Mutating a helical minibinder against a gls24 homolog

An exposed phenylalanine on a helix of the target, a stress response regulator gls24 homolog from Aerococcaceae, is the landmark of this site. In the starting model, both helices of a 63-residue binder gather around its ring, and the first also runs across neighbouring strands rich in acidic residues. All structures and outcomes here reflect how a predictive model sees the interface, and none comes from an experiment.

Target sequence: MTEDKSIAGKITFDDKVIEKIIARVLEETPGVIAAKGNFVSDLAQRFSNKEVSTDGIDVEVGQEQVAVDLDIIIEYDQDVPEIAEKITQLAYDEIKLATGLDVIEVNVNVADIMSKEEYAKQQADPKE

Starting binder: SLEDELFFARVALRNVIRNYAFRIQRAMREGDRELAEALLRELEEIAAIMNREIEEIERRMAQ

Co-folded model of the target and the binder:
């Protein structure tokens, strides 16, 4: 008998699965208020030939690798390089653990800085 | 592989779009409307080329 122990096929992951893992990473990172779509995410949607997330977490998922683009809002008085390093490390670890994929690129754009109170007011009255 | 080619082609497009978006925003904040419009036209041209390449890879994968 010469049966190969592996069965043909592969596991693939929808972008939304990866986005959900990243959303949890952001929730676990002190100093990050939220991910938020902006002009960058609007252009990404306009010029891509596939649907792109507009909530500030955008990913590309390959067979073995992941690239992550983030647009985040942070609190005042944060160590931005430290936040970015923490996000990158957690994203790599959590995605590797959950999926086996390697994160090869994390791009972090700090789209805004505000207090949690300012953010809450903005969400309650977005027309302003 | 074709799958790897597709992944990296898509990553390249996203990086180009993000780079232009930041530059366009800066031009708009500085009041340089002419530069912003020129950058948008450049992005449209480059993105069209890159999307055609992505679509070609996708077609080859569907074979």
């Amino acid at each position: 008998m010469t049966e190969d122990k592996s069965i043909a096929g592969k596991i693939t992951f929808d972008d939304k699965v990866i986005e959900k893992i990243i959303a949890r990473v952001l929730e676990e990172t002190p100093g990050v208020i939220a991910a938020k779509g902006n002009f960058v995410s609007d252009l990404a949607q306009r010029f891509s030939n596939k649907e792109v997330s507009t909530d500030g977490i955008d990913v590309e998922v390959g067979q073995e690798q992941v690239a992550v683009d983030l647009d985040i809002i942070i609190e005042y008085d944060q160590d931005v390089p430290e936040i970015a390093e923490k996000i990158t490390q957690l994203a790599y670890d959590e995605i590797k653990l959950a999926t086996g994929l390697d994160v090869i690129e994390v791009n972090v754009n700090v789209a805004d800085i505000m207090s949690k109170e300012e953010y809450a007011k903005q969400q309650a009255d977005p027309k302003e | 592989s074709l799958e790897d080619e597709l992944f990296f082609a898509r990553v390249a497009l996203r990086n180009v779009i993000r780079n232009y978006a930041f530059r366009i925003q800066r031009a708009m904040r500085e009041g340089d409307r002419e530069l912003a419009e020129a950058l948008l036209r450049e992005l449209e041209e480059i993105a069209a080329i890159m999307n055609r390449e992505i679509e070609e890879i996708e077609r080859r994968m569907a074979q």

Each mutant is made from, and compared with, the reference: the best design so far, initially the starting binder. Mutations always refer to the binder.

Mutant 1. F22L is level with the reference by the score. Phe22, in the first helix, lies against the target's Val40 and Asn109. The smaller leucine keeps only Val40, while binder Arg18 gains a hydrogen bond to the backbone of target Leu70. An aromatic ring appears optional here.

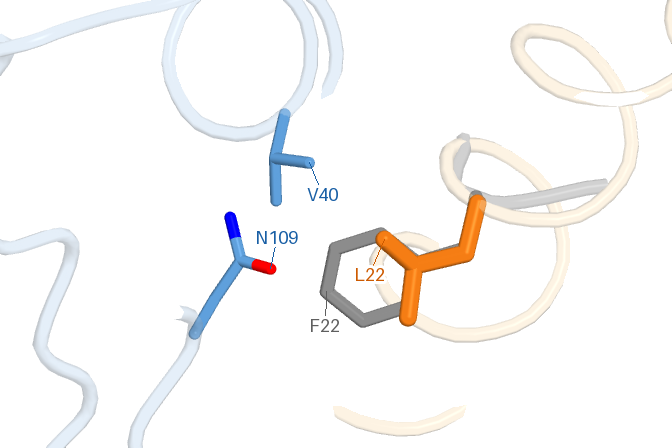
F22L beside target Val40 and Asn109, with the old side chain gray, the new one orange and target residues blue. In every panel, a dashed line is a polar contact in that particular model; a bond that most other predictions lack is treated as absent in the text.

Mutant 2. L43E with N51L, both in the second helix, is inferior by the score. The binder's Leu43 rested on the target's Phe47, and Asn51 hydrogen-bonded to that residue's backbone. Both replacements only graze the target, and binder Ile17 loses target Leu43. Glutamate is a poor partner for a nonpolar ring and leucine's side chain cannot hydrogen-bond, so either could be responsible.

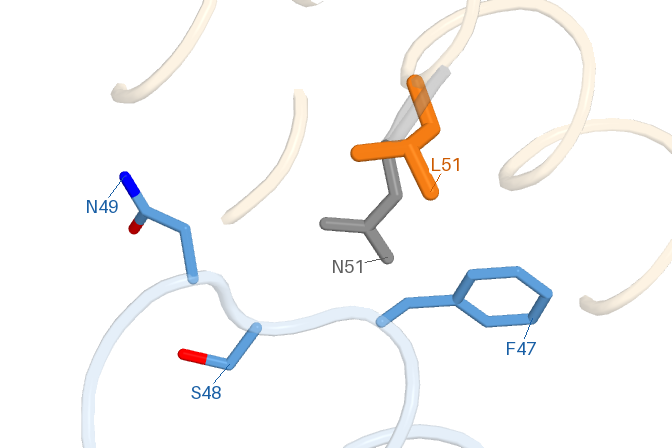
N51L with target Phe47, Ser48 and Asn49.

Mutant 3. Pairing N51L with E55P also proves inferior. Leu51 trades the hydrogen bond for contact with target Asn49, which Glu55 only brushed, and Pro55 makes no lasting contact. Binder Ile17 again loses target Leu43. The shared mutation casts suspicion on Leu51, but proline could also distort the helix.

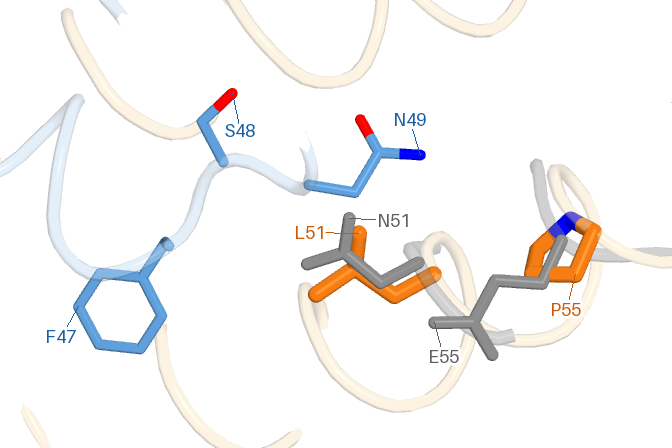
N51L and E55P with target Phe47, Ser48 and Asn49.

Mutant 4. The score puts R10E with E55F on a par with the reference. Arg10, in the first helix, lay against target Lys50 and formed a salt bridge with Glu60. Glutamate touches both but now sets like charge beside Glu60, and Phe55 finds no steady partner. With opposite charges flanking position 10, either sign may bring both attraction and repulsion.

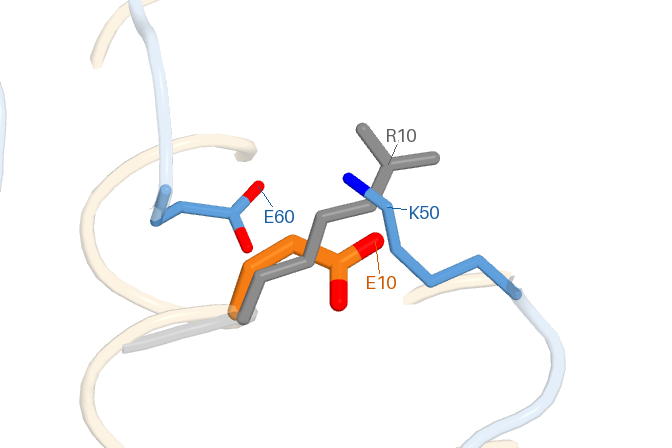
R10E with target Lys50 and Glu60.

Mutant 5. F7Q with R14N, both in the first helix, is markedly inferior. Phe7 covered the target's Glu60, Val61, Gly62, Gln65, Val66 and Ile104, whereas glutamine keeps only Gly62 and a hydrogen bond to the Gln65 backbone. Arg14 formed salt bridges with target Asp58, Glu60 and Asp69, whereas asparagine offers just a hydrogen bond to Asp69. Broad packing and charge pairing vanish together, so their shares of the loss cannot be separated.

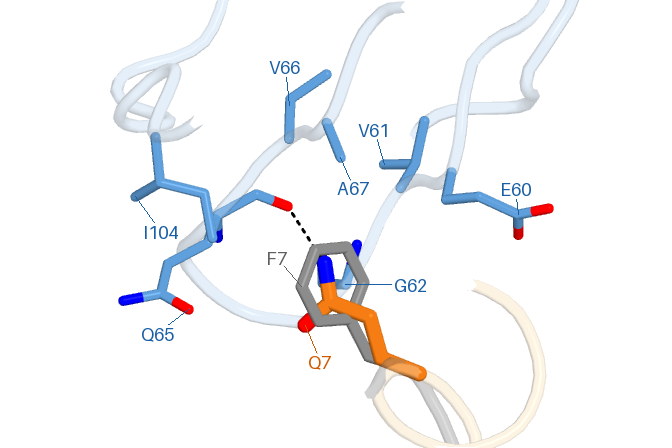
F7Q with target Glu60, Val61, Gly62, Gln65, Val66, Ala67 and Ile104.

Mutant 6. E55R leaves the score essentially unchanged. Arginine, like glutamate, scarcely reaches target Asn49, so the charge reversal probably lies too far out to matter. A new salt bridge between binder Arg18 and target Asp69 brings no evident benefit.

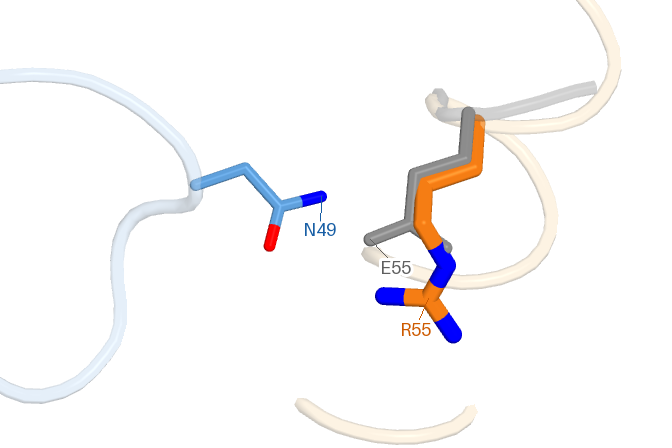
E55R with target Asn49.

Mutant 7. M28Q with E55D is comparable to the reference. Met28, late in the first helix, touched target Phe39. Glutamine lets go of it, while Asp55 gains a hydrogen bond to target Asn49. These peripheral changes may both be minor, or may cancel.

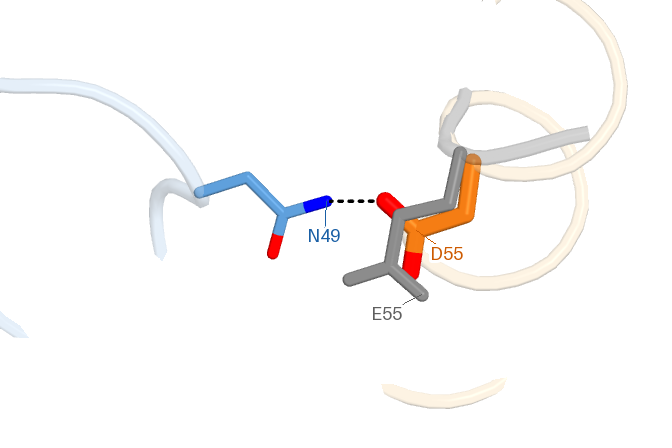
E55D with target Asn49.

Mutant 8. By the score, F8Y is neither superior nor inferior. Both rings lean on target Ile104 from the first helix, so the added hydroxyl seems to be accommodated. Nearby, binder Asp4 picks up a hydrogen bond to target Gln65.

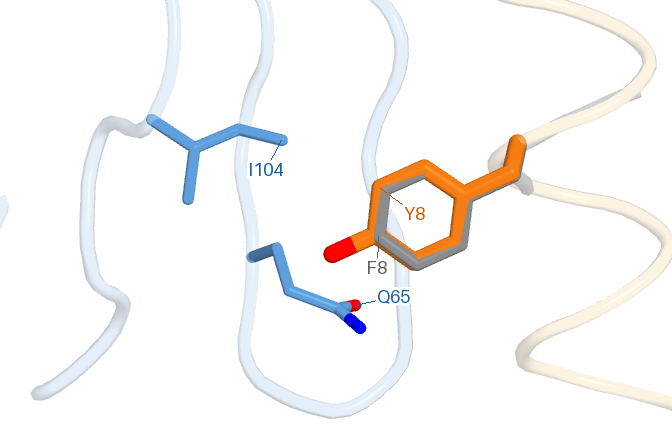
F8Y with target Gln65 and Ile104.

Mutant 9. E44Y ties with the reference. Glu44, in the second helix, already lies against target Phe47, and tyrosine does the same. One aromatic ring can suit another, but this one finds no additional partner.

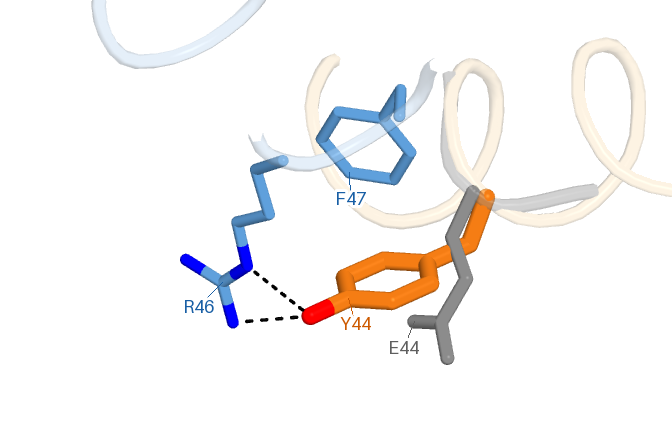
E44Y with target Arg46 and Phe47.

Mutant 10. Q25V with N51S makes no appreciable difference. Valine preserves the contact of Gln25 with target Phe39, while the short serine loses the hydrogen bond to the backbone of target Phe47. That bond therefore seems dispensable, and its loss alone is unlikely to explain mutants 2 and 3.

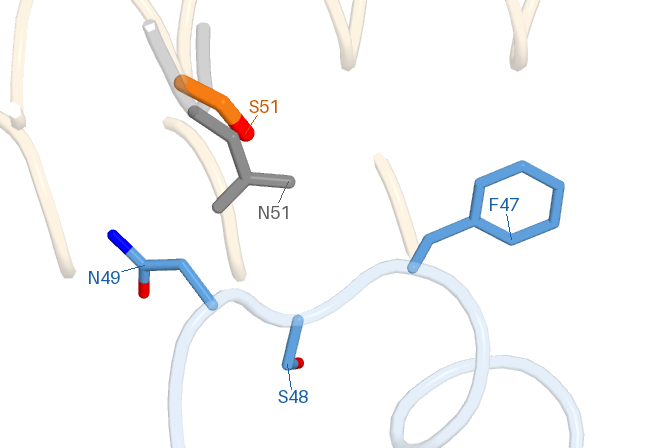
N51S with target Phe47, Ser48 and Asn49.

Mutant 11. L40E also matches the reference. Leu40, in the second helix, touched target Phe47, whereas glutamate forms a salt bridge with the adjacent Arg46. One kind of contact plausibly compensates for the other. Binder Arg14 also loses its bridge to target Glu60, without evident cost.

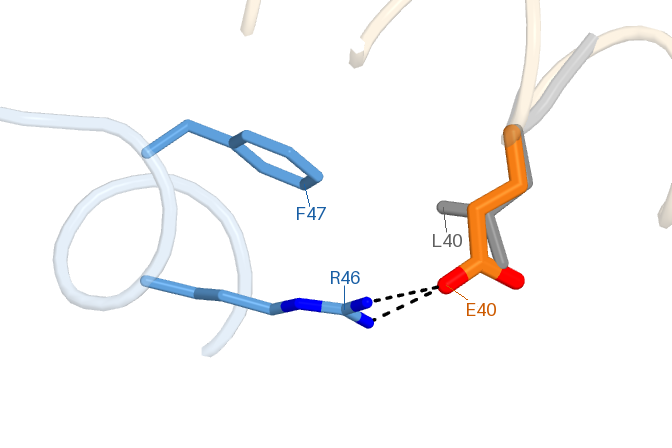
L40E with target Arg46 and Phe47.

Mutant 12. E3Y with R14K is superior by the score and becomes the reference. Near the binder's N terminus, Tyr3 touches target Gln63 as Glu3 did. Lys14 retains the salt bridges to target Asp58 and Glu60 and the hydrogen bond to the Val59 backbone, but gives up Asp69 and the Asp58 backbone. Binder Arg18 loses target Asp71. Lysine still suits this acidic patch, though the contacts do not explain the gain.

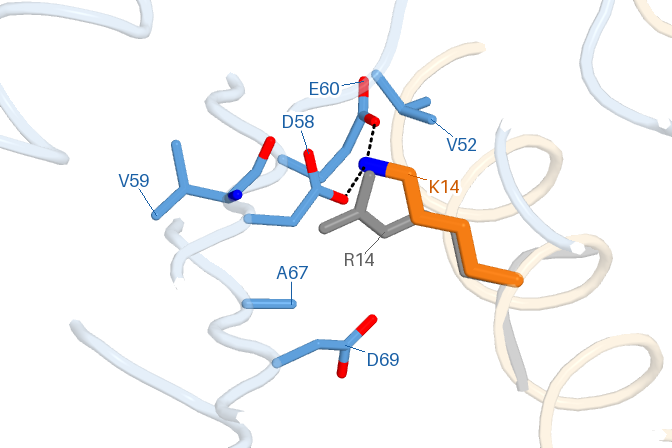
R14K with target Val52, Asp58, Val59, Glu60, Ala67 and Asp69.

Mutant 13. Y3D is level with the new reference. Aspartate still touches target Gln63, and the bridge from binder Arg18 to target Asp71 returns. Since an acid serves about as well as tyrosine, Lys14 is the likelier source of the previous gain. Tyr3 stays.

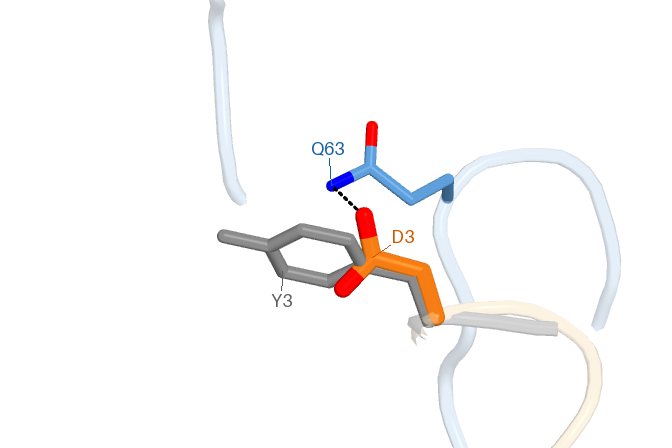
Y3D with target Gln63.

Mutant 14. For L13E with N15D, both in the first helix, the score holds steady. Position 13 only skims target Phe47 and Ser48 with either side chain. Asp15 loses the hydrogen bond of Asn15 to target Glu105 and sits near the like charges of Asp69 and Glu105. The restored bridge from binder Arg18 to target Asp71 may offset some repulsion.

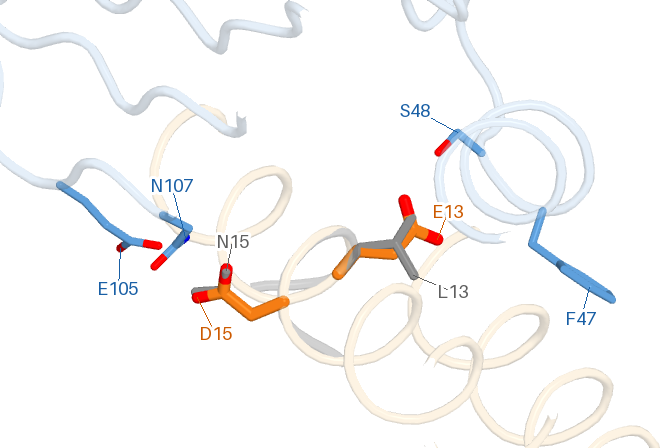
N15D and L13E with target Phe47, Ser48, Glu105 and Asn107.

Mutant 15. R10I is superior by the score and is carried forward. Isoleucine still lies against target Lys50 and Glu60, shedding both the salt bridge to Glu60 and the like-charge encounter with Lys50. Binder Leu13 and Ile17 settle onto target Ser48, Lys14 is no longer close to Lys50, and Arg18 regains Asp71. Given that Glu10 brought no gain in mutant 4, an uncharged residue may fit best, packing on the hydrocarbon parts of both target side chains while repelling neither.

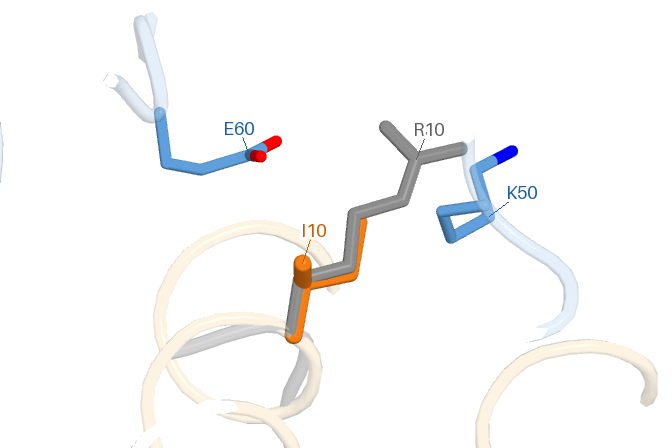
R10I with target Lys50 and Glu60.

Mutant 16. F7Y with I17V is inferior by a wide margin, and the model cannot place the binder with confidence, so no new contacts can be read. In the reference, Phe7 covers the patch around target Gly62 and Val66, and Ile17 meets target Leu43, Ala44, Phe47 and Ser48. A hydroxyl might crowd the first site, or the shorter valine underfill the second, but neither mutation is tested alone.

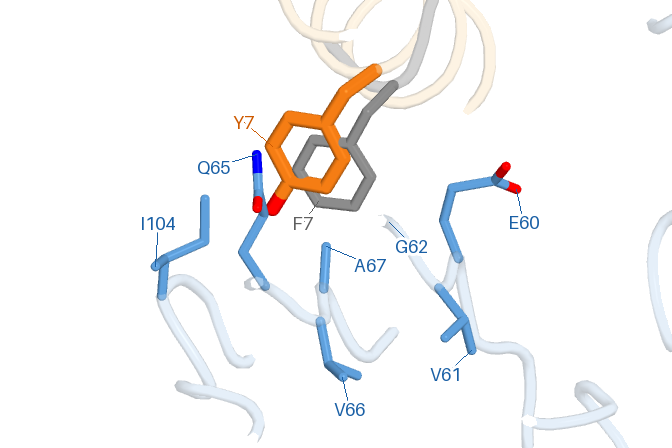
F7Y, laid onto the earlier design's pose, with target Glu60, Val61, Gly62, Gln65, Val66, Ala67 and Ile104.

The best design overall is mutant 15, which carries E3Y, R10I and R14K. It is far superior to the start by the score, and its interface is predicted with confidence.

Final binder: SLYDELFFAIVALKNVIRNYAFRIQRAMREGDRELAEALLRELEEIAAIMNREIEEIERRMAQ

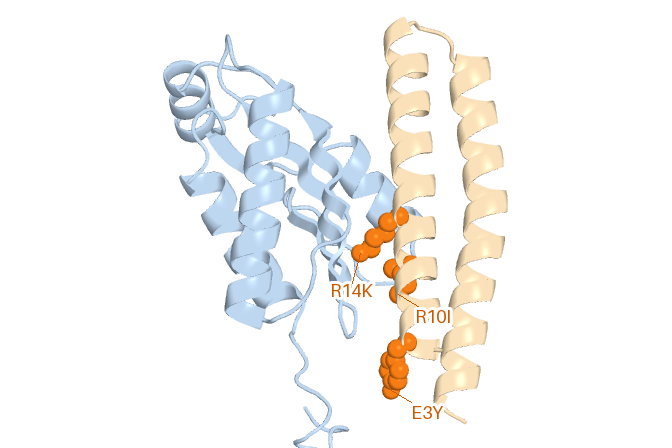
The final complex, with the target pale blue, the binder pale orange and side chains that differ from the start as orange spheres.

Against this target, the predictions favor a first helix that spans the strands and the target's nonpolar helical face. On the strands, it presents Phe7 to the patch around Val66 and Ile104, uncharged Ile10 to Lys50 and Glu60, and a positive residue at 14, probably best as lysine, to Asp58 and Glu60. Binder Arg18 adds a salt bridge to target Asp71. On the helical face, the binder's Ile17 and Leu43 supply nonpolar packing against the target's Leu43 and Phe47.

Binder positions 3, 8, 22, 40 and 44 tolerate the substitutions tried, as does 55 apart from the doubt over proline, and 51 accepts the small polar residues asparagine and serine. The predictions argue against altering Phe7 together with position 14 or 17, and against leucine at 51 alongside an acid at 43 or proline at 55. Each of these cautions rests on a double mutant, so the cost of any single mutation remains uncertain.